# Side Chains at the Interface Between a Minibinder and a DUF2924 Protein

The target is a DUF2924 domain-containing protein from Alphaproteobacteria.

Target sequence: MRADRDRPITGTRLLREWQGVEQVVTVTADGFEWQGRPYKSLSAIARAITGTRWNGWVFFGLRNHRGRT

Starting binder sequence: LSHLSIKELRELIKIHQGIHSKINNFGSYLVDLYGKEESKKTRKEIRDAIRKTGNKAQPVASYIHNLKKELRKKLKAANQ

The two are predicted to dock like this:
């Protein structure tokens, strides 16, 4: 399977604790949403959170919490 | 960190950015491998490895963040 085939379903929440703060990303039809703002990629969000370049899936792969769990 | 000079802070940031980049590149390789793997058991193992890789990268990234914070503070003070 390709990585793009495994994208989370719209509405899924991706969770990562960063420096004591839980960061929540919601998957949208057009991309992702973090802190009420749209982003085209998880990597852009990870960089915005940390100030450091990340593969976004590496950053958010630590903990996956669907909003329906 | 407040005892470190601007030059020392820049050097530490550069070193740790390199370390972080290597860990993150390995994580990216694992993500690519995950996308190609068809076995559900093996995909789970690769995803667990991605998680562990991110766990190892996080403290390095956190340290870089703190170094950059101190550097900004010193640059603000020195620039005025």
């Amino acid at each position: 399977m390709r990585a793009d085939r495994d994208r989370p379903i719209t509405g899924t929440r991706l969770l990562r604790e960063w420096q004591g703060v839980e960061q929540v990303v919601t998957v949208t039809a057009d991309g992702f949403e973090w802190q009420g703002r749209p982003y085209k990629s998880l990597s852009a969000i990870a960089r915005a959170i940390t100030g450091t370049r990340w593969n976004g899936w590496v950053f958010f792969g630590l903990r996956n919490h669907r909003g329906r769990t | 960190l407040s005892h470190l000079s601007i030059k020392e802070l820049r050097e530490l940031i550069k070193i740790h950015q390199g370390i972080h980049s290597k860990i993150n590149n390995f994580g990216s390789y694992l993500v690519d491998l995950y996308g190609k793997e068809e076995s559900k058991k093996t995909r789970k193992e690769i995803r667990d490895a991605i998680r562990k890789t991110g766990n190892k990268a996080q403290p390095v990234a956190s340290y870089i963040h703190n170094l950059k914070k101190e550097l900004r503070k010193k640059l603000k003070a020195a620039n005025q």

Every structure and every outcome below is computed by a model, and none has been checked in the laboratory.

## The Gln19 end of helix 2

The first mutant carries H65M, a change near the end of the binder's second helix. It is predicted to bind far worse than the starting design. In that design, the binder's His65 hydrogen-bonds to the target's Gln19 and rests against it. With Met65 the model finds no reliable placement for the binder. Methionine is flexible and greasy and cannot replace the hydrogen bond, which may be why it fails beside a polar glutamine. The starting design remains the working design.

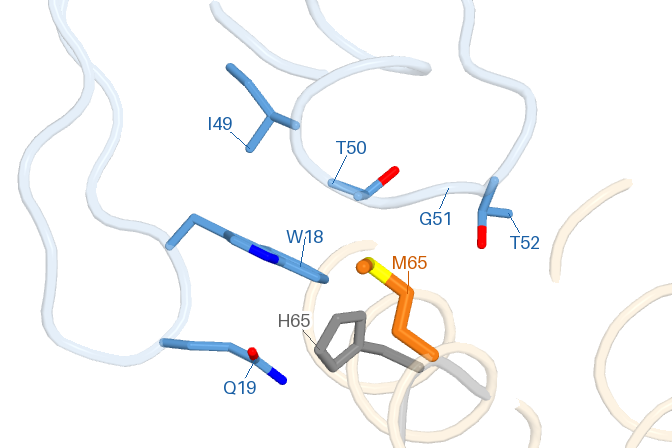
H65M near the target's Trp18, Gln19 and Gly51, with the old side chain in gray, the new one in orange and target residues in blue. Only one of the repeated predictions is pictured each time, with dashes for its possible hydrogen bonds; a bond that most other predictions lack is treated as absent in the text.

## The loop between the helices

The next mutant makes the change E37S, in the loop joining the binder's two helices. It is predicted to bind better. Glu37 has no lasting contact with the target, and Ser37 only grazes the target's Arg5. Elsewhere, the binder's Gln58 no longer packs against the target's Arg16. These contacts do not explain the gain, so its cause stays open. Ser37 is carried forward into the working design.

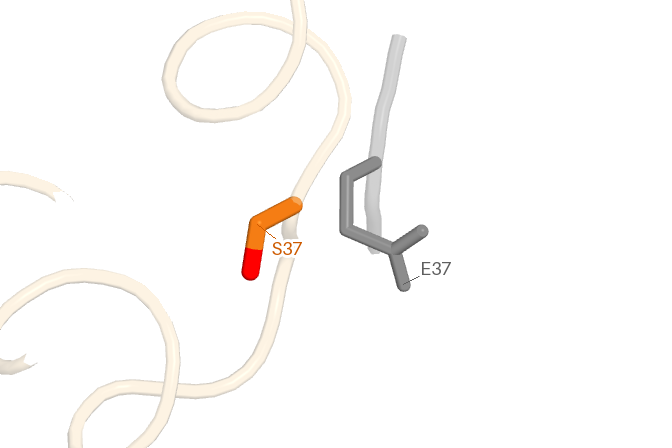
E37S in the binder's loop, with no target residue close enough to be drawn.

## The Trp54 face of helix 2

A57F comes next, in the middle of the second helix. This mutant is predicted to bind far worse than the working design. The binder's Ala57 lies against the target's Trp54; Phe57 keeps that contact and adds the target's Val58. The binder's Asn55 also gains a hydrogen bond to the target's Arg16. However, the binder's Tyr34 loses its packing on the target's Asp6, and the binder's Lys68 loses its hydrogen bond to the backbone of the target's Gly51. The large ring probably costs more in fit than it earns in contact. Ala57 stays.

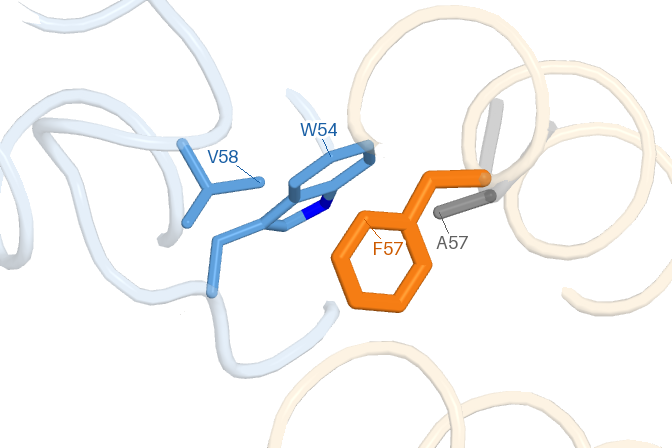
A57F beside the target's Trp54 and Val58.

One helical turn further along, the change is A61Y, and the mutant is predicted to bind far worse. The binder's Ala61 sits against two target tryptophans, Trp18 and Trp54. Once tyrosine takes its place, the model no longer settles on a binding position. Tyrosine is aromatic, like its neighbors, but a small side chain seems to be what lets the helix come this close. The working design keeps Ala61.

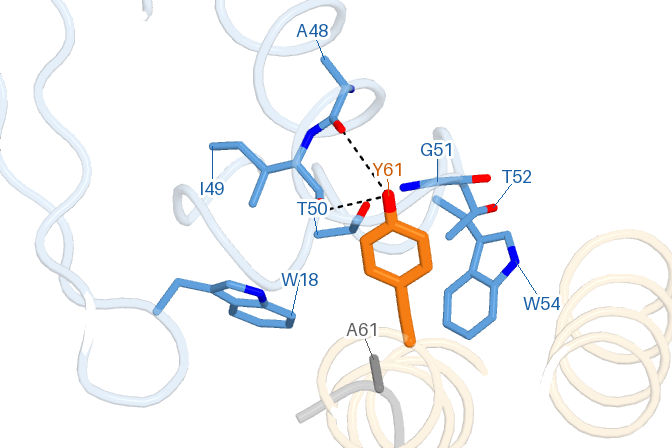
A61Y facing the target's Trp18, Thr50 and Trp54.

K68M lies further toward the end of the same helix. Predicted binding becomes far worse with this change. The side chain of the binder's Lys68 hydrogen-bonds to the backbone of the target's Gly51. Methionine has similar length but no charge and no group able to form that bond, a likely reason that the predicted complex loses its definition. Lys68 is retained.

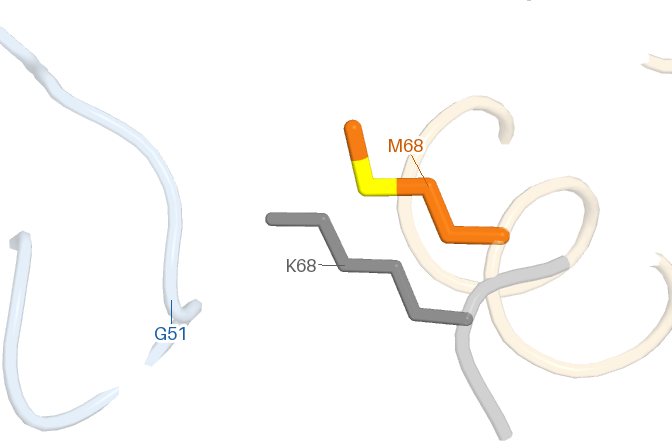
K68M near the target's Gly51.

## Helix 1, the turn and Arg16

In the binder's first helix, the change V31E gives a mutant that is predicted to bind far worse. Val31 packs against the target's Trp57, a greasy side chain against a broad aromatic one. Glu31 leaves the model without a dependable pose. A negative charge is probably a poor partner for that nonpolar surface. Val31 remains in the working design.

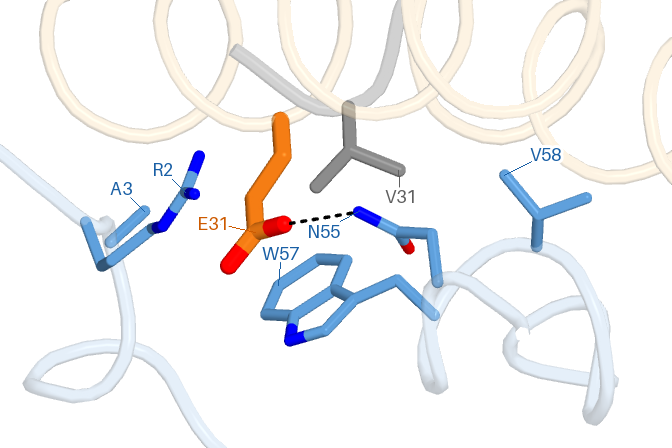
V31E near the target's Asn55, Trp57 and Val58.

The following mutant has G54R, in the second helix. It, too, is predicted to bind far worse than the working design. Gly54 has no side chain, and its backbone hydrogen-bonds to the target's Arg16. Arg54 instead packs on the target's Leu15 and forms a salt bridge with the target's Glu22, but the binder now sits in a different pose. A long, charged side chain probably does not fit where glycine was, and one new salt bridge does not make up for the altered arrangement. Gly54 is kept.

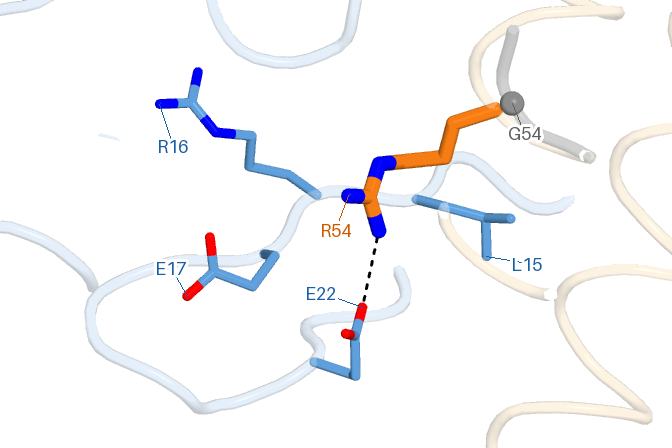
G54R with the target's Leu15, Arg16, Glu17 and Glu22.

K36V changes the last part of the first helix, just before the loop. The mutant is predicted to bind far worse, although the binder's Lys36 has no lasting target contact to lose. With Val36, the model offers no trustworthy pose. The listed contacts give no reason for so large an effect. The working design is unchanged.

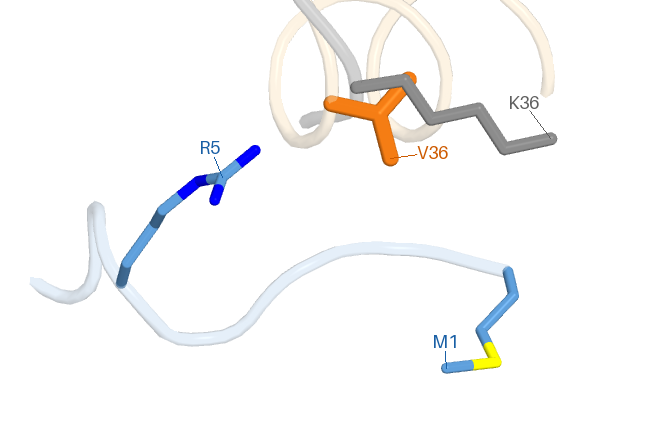
K36V near the target's Met1 and Arg5.

The same position is then changed to serine, K36S, and again the mutant is predicted to bind far worse. Ser36 touches the target no more than Lys36 does. Here the pose shifts, and the binder's Lys68 loses its hydrogen bond to the backbone of the target's Gly51. Valine and serine both remove lysine's length and positive charge, so one of these may matter indirectly, but the contacts cannot say which. Lys36 stays.

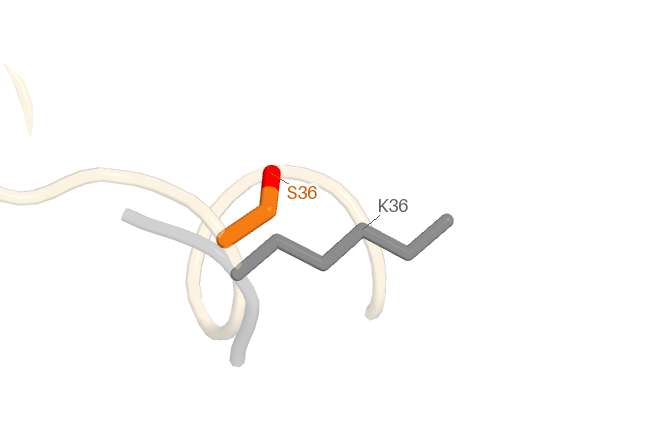
K36S at the end of helix 1, with no target residue close enough to be drawn.

## Around Trp18, Gln19 and the helix 1 contacts

H65Q returns to the end of helix 2. The mutant is predicted to bind far worse. In the working design, His65 packs on both Trp18 and Gln19 of the target. Gln65 is polar and uncharged, yet the model cannot place the complex with confidence. Glutamine lacks an aromatic ring to set against Trp18, which may be the important loss. His65 is kept.

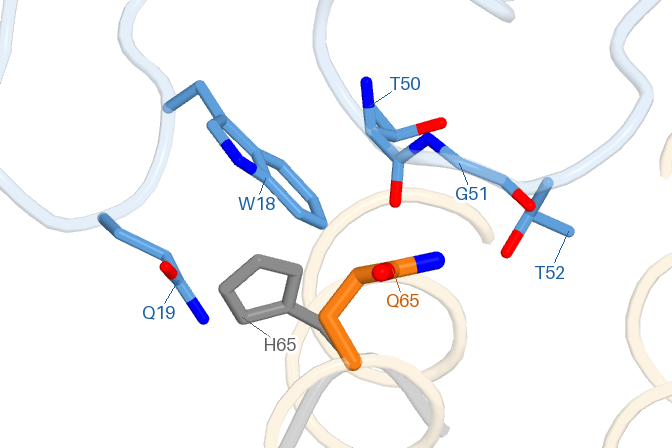
H65Q near the target's Trp18, Gln19 and Gly51.

Q58R sits two turns earlier in the helix and is also predicted to bind far worse. The side chain of the binder's Gln58 hydrogen-bonds to the target's Arg16 and to the backbone of the target's Glu17, and it packs on the target's Trp18. Arg58 yields no convincing pose. Placing a second positive charge beside Arg16 probably causes repulsion. The working design still has Gln58.

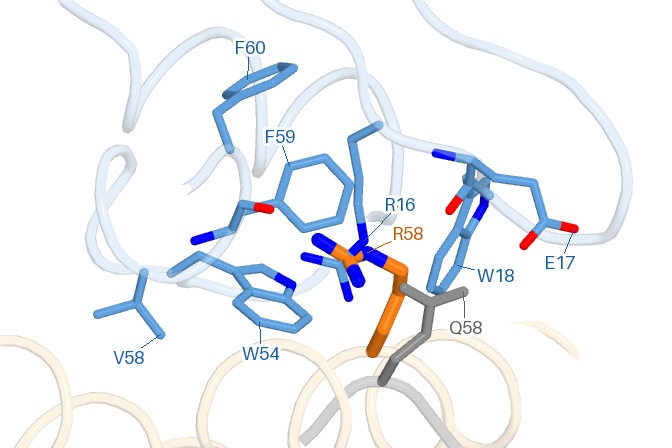
Q58R near the target's Arg16, Glu17 and Trp18.

The change Y34R falls near the end of helix 1, and the mutant is predicted to bind far worse. The binder's Tyr34 packs on the target's Asp6 and Leu62. Arginine might be expected to suit the negative Asp6, but the model finds no stable answer for Arg34. Losing the aromatic ring against Leu62 may outweigh any attraction between charges. Tyr34 remains.

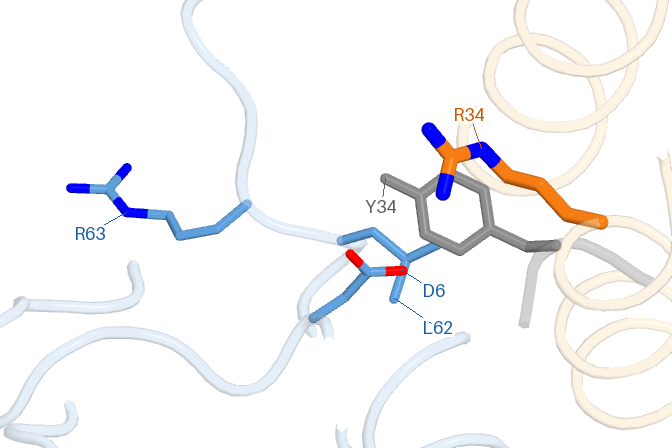
Y34R near the target's Asp6, Leu62 and Arg63.

With H65N, a shorter amide replaces the histidine. This mutant is predicted to bind far worse than the working design. The packing of His65 on the target's Trp18 and Gln19 has no dependable replacement, as the model gives Asn65 no clear pose. Asparagine is polar but small and not aromatic, so it probably covers Trp18 poorly. Histidine holds its place.

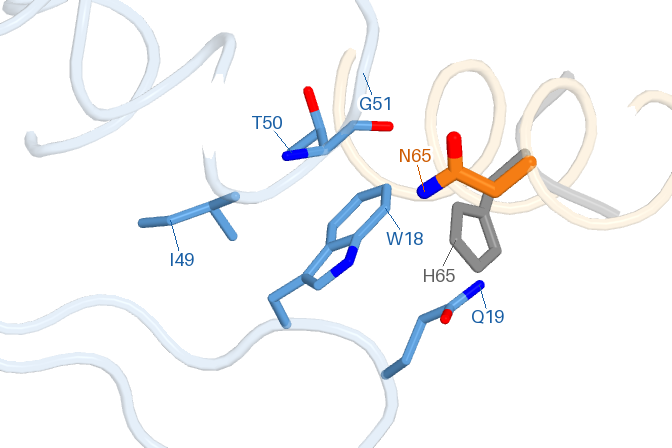
H65N near the target's Trp18, Gln19 and Thr50.

N24M is in the first helix, and it is predicted to bind far worse. The binder's Asn24 does two jobs: it packs on the target's Trp54, and its side chain hydrogen-bonds to the backbone of the target's Asn55. Met24 leaves the predicted complex unresolved. Methionine could pack on a tryptophan but cannot make the hydrogen bond, which is the likelier loss. Asn24 stays.

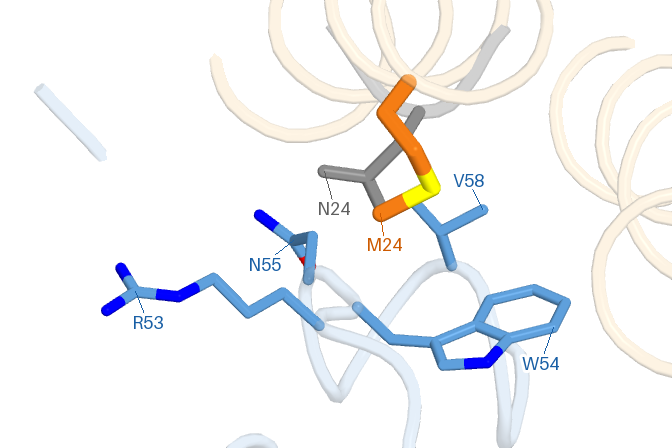
N24M near the target's Arg53, Trp54 and Asn55.

H65E puts a negative charge at the end of helix 2, and the mutant is predicted to bind far worse. Instead of histidine's packing on the target's Trp18 and Gln19, there is no pose the model trusts. A charged, non-aromatic side chain is probably a poor match for Trp18. The working design does not change.

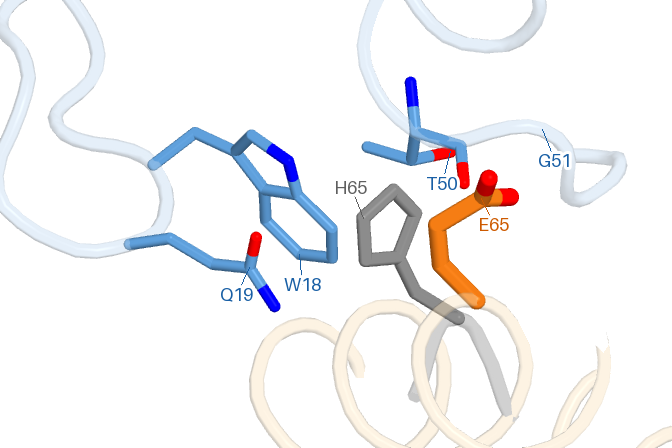
H65E near the target's Trp18, Gln19 and Gly51.

H65L tries a purely greasy side chain, and predicted binding is again far worse. Leu65 still packs on the target's Trp18 but loses Gln19, and the pose shifts. Leucine can meet the tryptophan but offers nothing polar to the glutamine, a plausible reason for the drop. His65 is retained.

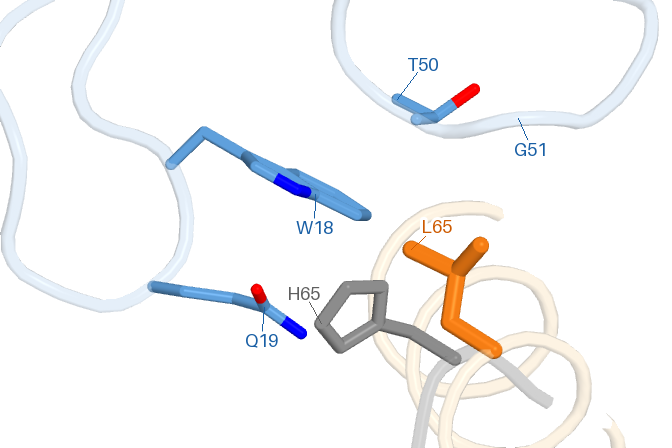
H65L near the target's Trp18, Gln19 and Gly51.

Q58G removes the side chain at position 58, and the mutant is predicted to bind far worse. Gln58's hydrogen bonds to the target's Arg16 and Glu17 backbone have no substitute, nor does its packing on Trp18, and the model reaches no firm pose. Glycine leaves an empty space here and may also loosen the helix. Gln58 stays.

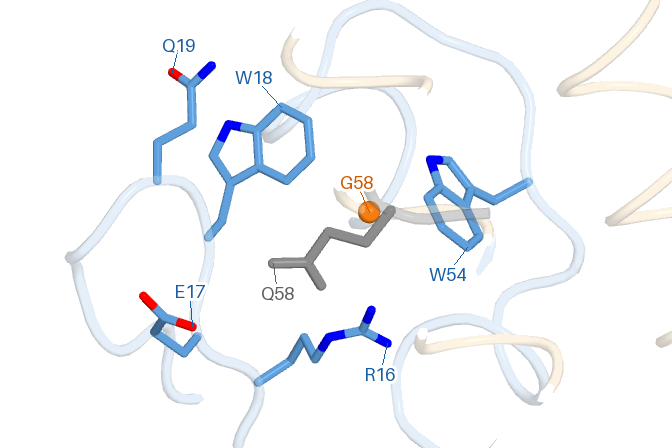
Q58G near the target's Arg16, Glu17 and Trp18.

Q58L puts leucine at the same position, and this mutant is predicted to bind better than the working design. Leu58 gives up both of glutamine's hydrogen bonds but packs on the target's Arg16, Trp18, Trp54 and Phe59. Nearby, the backbone of the binder's Ser37 now hydrogen-bonds to the target's Arg5, and the binder's Asn55 to Arg16, while the backbone bond from Gly54 to Arg16 is lost. The likely reason is that a greasy side chain suits this largely aromatic surface. Leu58 joins the working design.

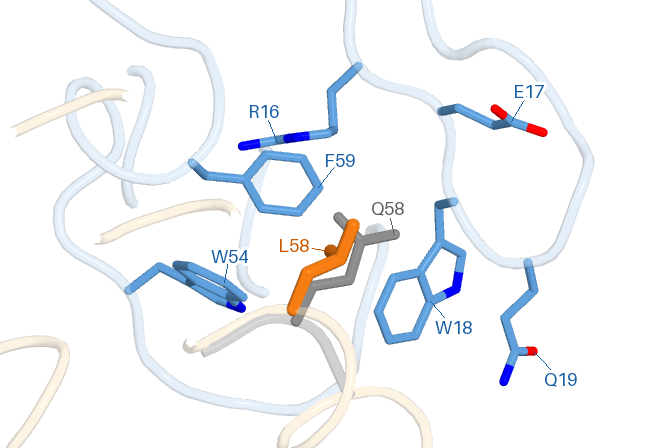
Q58L near the target's Arg16, Trp18, Trp54 and Phe59.

## The final design

The best design overall carries E37S and Q58L, and is predicted to bind far better than the starting one.

Final binder sequence: LSHLSIKELRELIKIHQGIHSKINNFGSYLVDLYGKSESKKTRKEIRDAIRKTGNKALPVASYIHNLKKELRKKLKAANQ

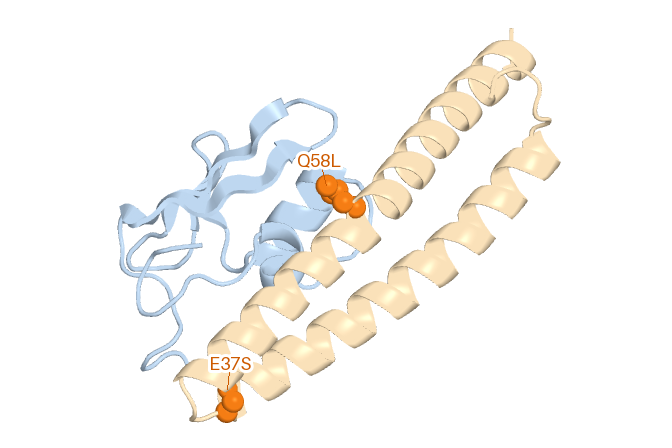
The whole final complex, with the target in pale blue, the binder in pale orange and the changed side chains as orange spheres.

## What this target wants from a binder

The predictions favor a binder whose second helix lies closely over the target's Trp18 and Trp54. Position 58 favors a medium-sized greasy side chain; a positive charge or no side chain is best avoided there. Positions 57 and 61 favor alanine over the large aromatics tried, and position 54 favors glycine over arginine.

At the helix's end, position 65 favors histidine, which is both aromatic and polar; greasy, amide and acidic replacements all do far worse. Position 68 favors lysine, which can reach the backbone of Gly51.

On the first helix, the predictions favor valine against Trp57, asparagine beside Trp54 and Asn55, and tyrosine over Asp6 and Leu62. Each was tested with only one replacement, so other side chains may also work.

Two positions carry a warning about reading contacts alone. Lysine at 36 and serine at 37 are favored over the alternatives tried, though their side chains have little or no lasting contact with the target, and the reasons remain uncertain.